# Designing a minibinder for a Paracoccus SPOR domain

The target was a SPOR domain-containing protein from Paracoccus, possibly represented here by just one of its domains. SPOR domains are known for recognizing bacterial cell-wall peptidoglycan.

Target sequence: MAPVQQASVASGAPLVQIGAFDSGAIAESEWSRVSARYGELFSGKAPVVQEHKAGGRTFYRLRVAGFDNRDDARKFCAALIEAGTDCIPAVAK

The starting design was a helical minibinder of 91 residues: SIRERLEFFKVYLKAQDAILAGKFKEAQKYVRELKRMLEKAESKADQRRMVAQLEILYDYLEERKDLSKEAKELLEEVKEIIEKRLKKLAQ

The site spanned a target helix, from Arg70 to Glu82, and the neighboring strands. Binder helix 1 lay against that helix and the target's Pro89, while binder helix 3 reached from the target's Asp86 past Ile88 to Lys93. All structures and outcomes here were computed, and none was checked by experiment. Each design mutated the current lead, the best binder so far, and was compared with it.

## 1. D17F

D17F was disfavored by the calculation. The binder's Asp17 had formed a salt bridge with the target's Arg74, whereas phenylalanine found no stable partner and the binder adopted a different pose. The charge pair probably helped position helix 1.

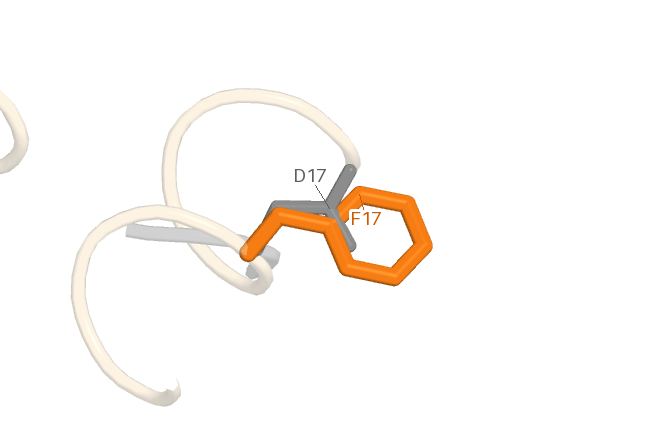
D17F with the old binder overlaid on the new pose, old side chain gray and new orange; target residues, blue in close-ups, are too distant to be drawn. Dashes in these pictures mark polar contacts in a single prediction; some don't hold up in repeat predictions, and the text doesn't count them.

## 2. E55R/D59H

With E55R/D59H, predicted binding was far weaker, and no pose could be placed reliably. The binder's Asp59 had paired with the target's Arg61 and rested against Lys93, while binder Glu55 had only grazed target His52, Ala54 and Arg61. Removing acids and adding an arginine plausibly clashed with this basic patch.

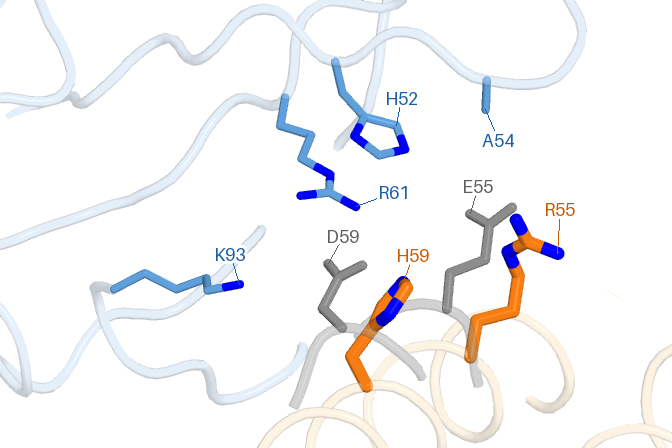
E55R/D59H with target His52, Ala54, Arg61 and Lys93.

## 3. L13I/A52S

L13I/A52S left predicted binding about the same, so the lead stayed. Binder Ile13 kept leucine's contact with the target's Arg74 but lost Pro89, and binder Phe9 now reached Arg74 too. Binder Ser52, like the alanine before it, merely brushed the target's Ile88.

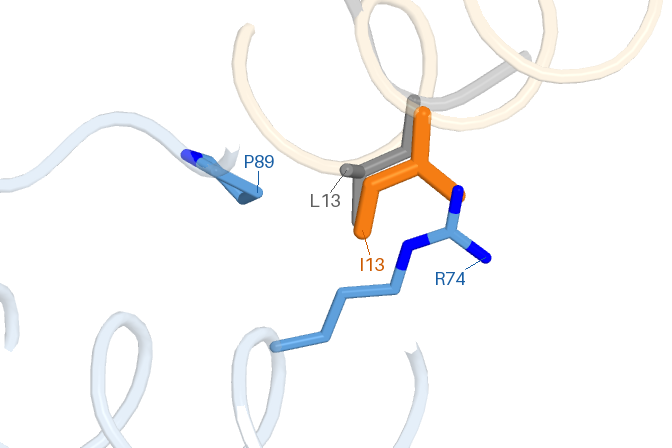
L13I with target Arg74 and Pro89.

## 4. I56L

The modelled interaction got weaker with I56L. In binder helix 3, Ile56 had packed against the target's Gln17, Ile88 and Ala90. Leucine retained only Ile88, and binder Tyr12 lost its packing on target Pro89. The residues are equal in size, so shape was the likely problem.

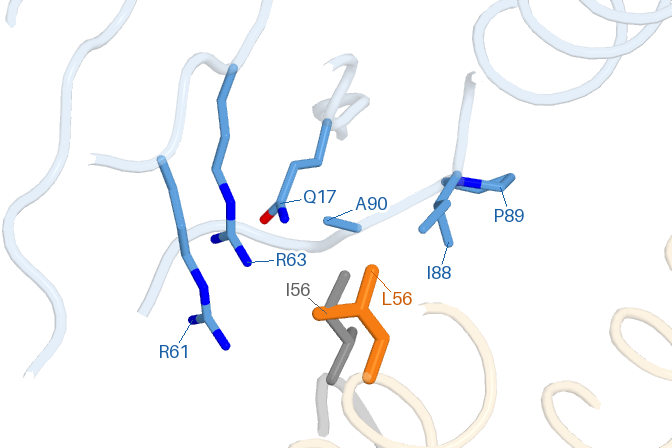
I56L with target Gln17, Ile88 and Ala90.

## 5. Q53Y

Q53Y was computed to be favorable and became the current lead. The binder's Gln53 had packed on the target's Ile88. Tyrosine kept that contact and added a hydrogen bond to the backbone of target Cys87. A ring ending in a hydroxyl seemed to suit a nonpolar side chain lying beside exposed backbone.

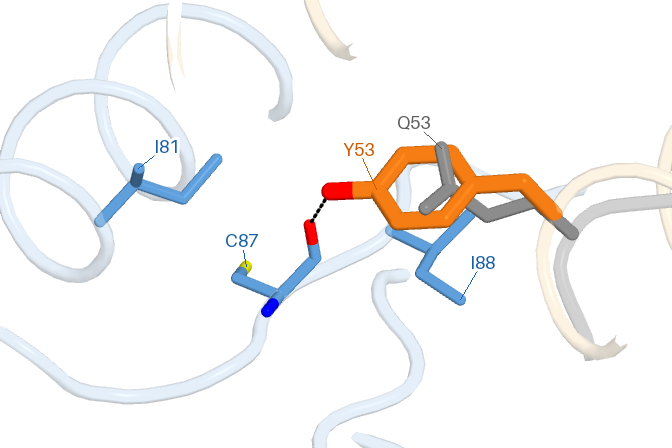
Q53Y with target Ile81, Cys87 and Ile88.

## 6. L6R/I56F

L6R/I56F was far inferior by the score. Binder Arg6 traded leucine's packing on the target's Ile81 and Glu82 for a salt bridge with Glu82. Binder Phe56 added target Arg63 and Ala90 to its neighbors, but binder Asp59 lost its bridge to target Arg61. Lost nonpolar cover or crowding by the ring could each have outweighed the new contacts.

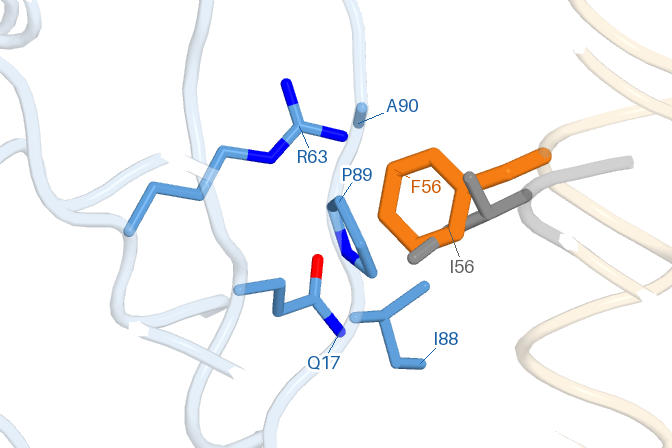
I56F with target Gln17, Arg63, Ile88 and Ala90.

## 7. K40R/I56E

Predicted binding was stronger with K40R/I56E, which became the current lead. Binder position 40, in helix 2, made no lasting target contact before or after. Binder Ile56 had packed on target Gln17 and Ile88. Glutamate instead formed a salt bridge with target Arg63, packed on Ile88 and Ala90, and hydrogen-bonded to the Val91 backbone. This pairing of a nonpolar stem with a charged tip was the likelier source of the gain, although I56E was never tested alone.

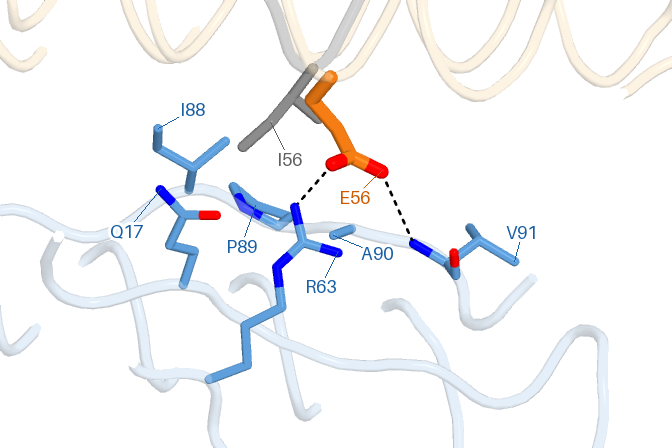
I56E with target Arg63, Ile88, Ala90 and Val91.

## 8. I2W/L13S

The calculation disfavored I2W/L13S. Binder Trp2 rested on the target's Glu82, as isoleucine had. Binder Ser13 still touched target Arg74 and gained a backbone hydrogen bond there, but lost Pro89. Other contacts were reshuffled, with binder Phe9 leaving target Ala78. Serine may have been too small to fill leucine's space, though tryptophan could also have contributed.

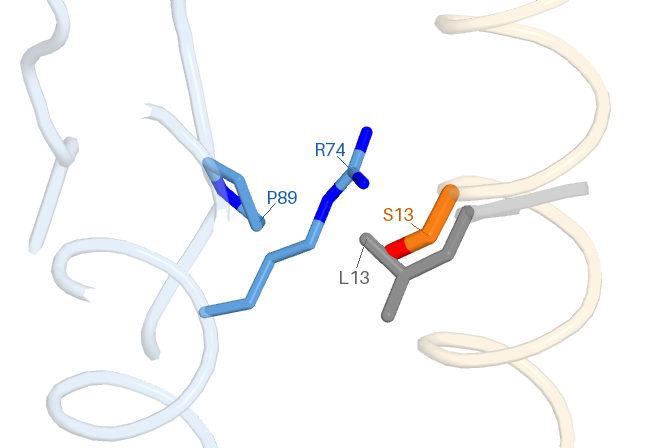
L13S with target Arg74 and Pro89.

## 9. Q16N

Q16N made little difference to the modelled interaction, and the lead was kept. The shorter binder Asn16 preserved the hydrogen bond to the target's Arg74 but not the one to the Pro89 backbone. Gains elsewhere, including a hydrogen bond from binder Glu55 to target His52, may have offset this and other losses.

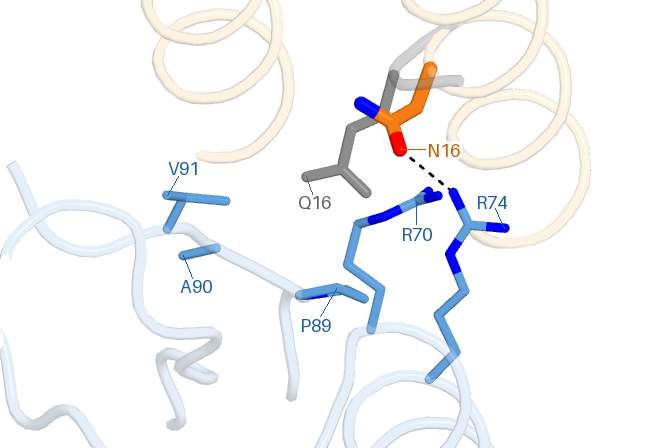
Q16N with target Arg74 and Pro89.

## 10. L13V/L20F

L13V/L20F was about level with the lead by the score and was not carried forward. Binder Val13 held the target's Arg74 but lost Pro89, as isoleucine had, and binder Phe20 took over leucine's packing on target Arg70. Both positions appeared to tolerate some change in nonpolar shape.

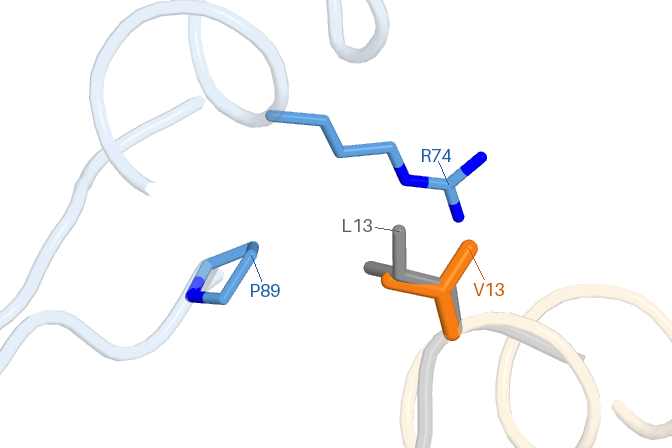
L13V with target Arg74 and Pro89.

## 11. R5W/L13E

R5W/L13E was computed to be strongly unfavorable. The binder's Arg5 had bonded to the backbone of target Gly84 and paired with Asp86, whereas tryptophan only skimmed Ile81. Binder Glu13 touched target Arg74 without forming a salt bridge and lost Pro89, and the pose shifted. Either a bulky ring or a charge amid nonpolar packing might have displaced helix 1.

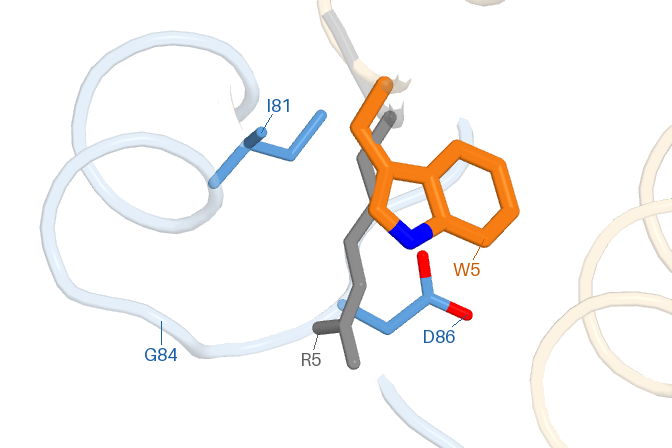
R5W with target Ile81, Gly84 and Asp86.

## 12. A52V/E56A

The modelled interaction got much weaker with A52V/E56A. Binder Val52 packed more fully on the target's Ile88 than alanine had. Binder Ala56, however, kept only target Ala90, giving up Ile88, the Arg63 salt bridge and the Val91 hydrogen bond. This fitted an important role for glutamate, without excluding a cost from valine.

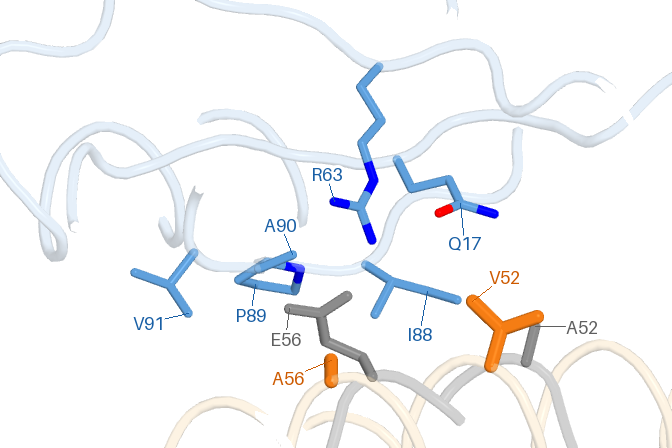
A52V/E56A with target Arg63, Ile88, Ala90 and Val91.

## 13. F9L/Y53F

Predicted binding was essentially unchanged by F9L/Y53F, so the lead remained. Binder Leu9 kept the target's Cys77, Ala78 and Pro89 but lost Ile81, which binder Arg5 now touched. Binder Phe53 packed on target Ile88 without the bond to Cys87, suggesting that the ring mattered more than the hydroxyl. Binder Asp17 also lost its bridge to target Arg74, so that pair was not indispensable here.

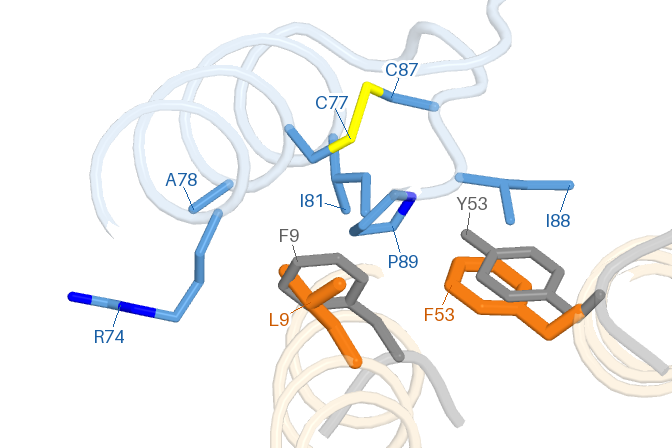
F9L/Y53F with target Cys77, Ala78, Ile81, Cys87, Ile88 and Pro89.

## 14. R5H/Y60E

R5H/Y60E was favored by the calculation and became the current lead. Binder His5 exchanged arginine's bonds to the target's Gly84 and Asp86 for packing on Ile81 and Asp86. Binder Tyr60 had had no persistent contact in the previous lead, while glutamate packed on target Val91 and hydrogen-bonded to its backbone. Binder Glu55 also engaged target His52. A compact ring in helix 1 and another acid near the basic patch could each have helped.

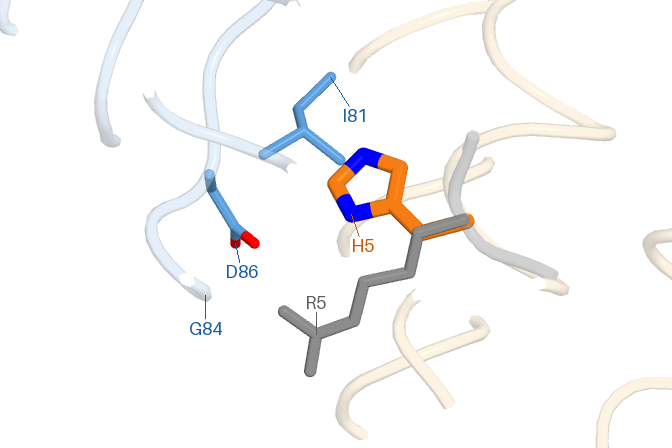
R5H with target Ile81, Gly84 and Asp86.

## 15. E55P

Predicted binding was weaker with E55P. The binder's Glu55 had packed against and hydrogen-bonded to the target's His52, while proline made no sustained contact. Binder Glu56 and Gln16 also lost their bonds to the target backbone. Proline lacks the amide hydrogen that a helix needs, so it may have distorted helix 3.

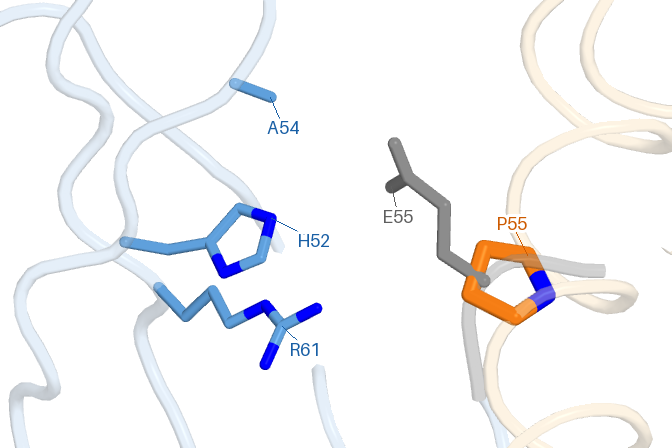
E55P with target His52, Ala54 and Arg61.

## 16. F9Q/L13V

F9Q/L13V was inferior by the score and was dropped. Binder Gln9 gained a hydrogen bond to the backbone of target Cys87 and kept Pro89, but lost phenylalanine's packing on Cys77, Ala78 and Ile81. Binder Val13 again lost target Pro89. Since L13V had been tolerated in design 10, the polar glutamine was the likelier cause.

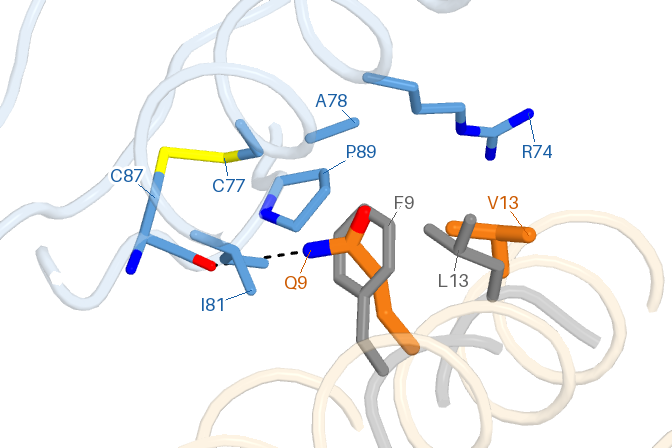
F9Q/L13V with target Arg74, Cys77, Ala78, Ile81, Cys87 and Pro89.

## What the predictions favor

The best overall was design 14, carrying R5H/K40R/Q53Y/I56E/Y60E. It was far superior to the start by the score, and its interface was predicted with confidence.

Final sequence: SIREHLEFFKVYLKAQDAILAGKFKEAQKYVRELKRMLERAESKADQRRMVAYLEELYDELEERKDLSKEAKELLEEVKEIIEKRLKKLAQ

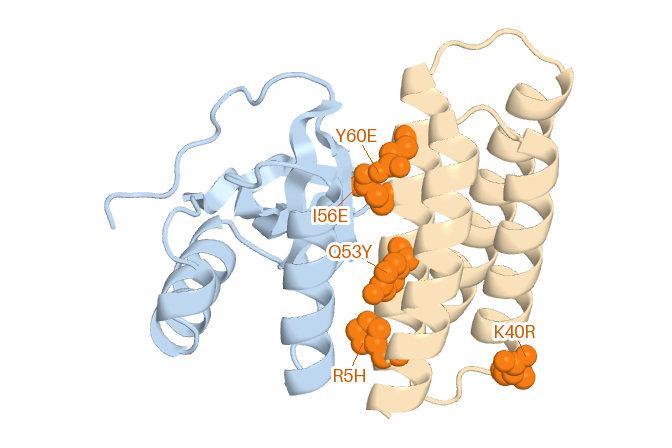
The final complex, with the target pale blue, the binder pale orange and side chains that differ from the start as orange spheres.

In binder helix 1, the predictions favored nonpolar side chains at positions 6, 9 and 13, covering the target's Cys77, Ala78, Ile81 and Pro89. Position 17 was best left as aspartate near target Arg74, and histidine or arginine suited position 5 beside target Asp86.

In binder helix 3, they favored an aromatic ring at position 53 over the target's Ile88, and acids at 55, 56, 59 and 60 facing target His52, Arg63, Arg61, Lys93 and the Val91 backbone.

The calculations argued against proline in helix 3, positive charge facing the basic patch, leucine, phenylalanine or alanine at binder position 56, tryptophan at 5, and polar replacements at 6, 9 or 13. Most of these were tested in paired mutations, so their individual costs remained inferences.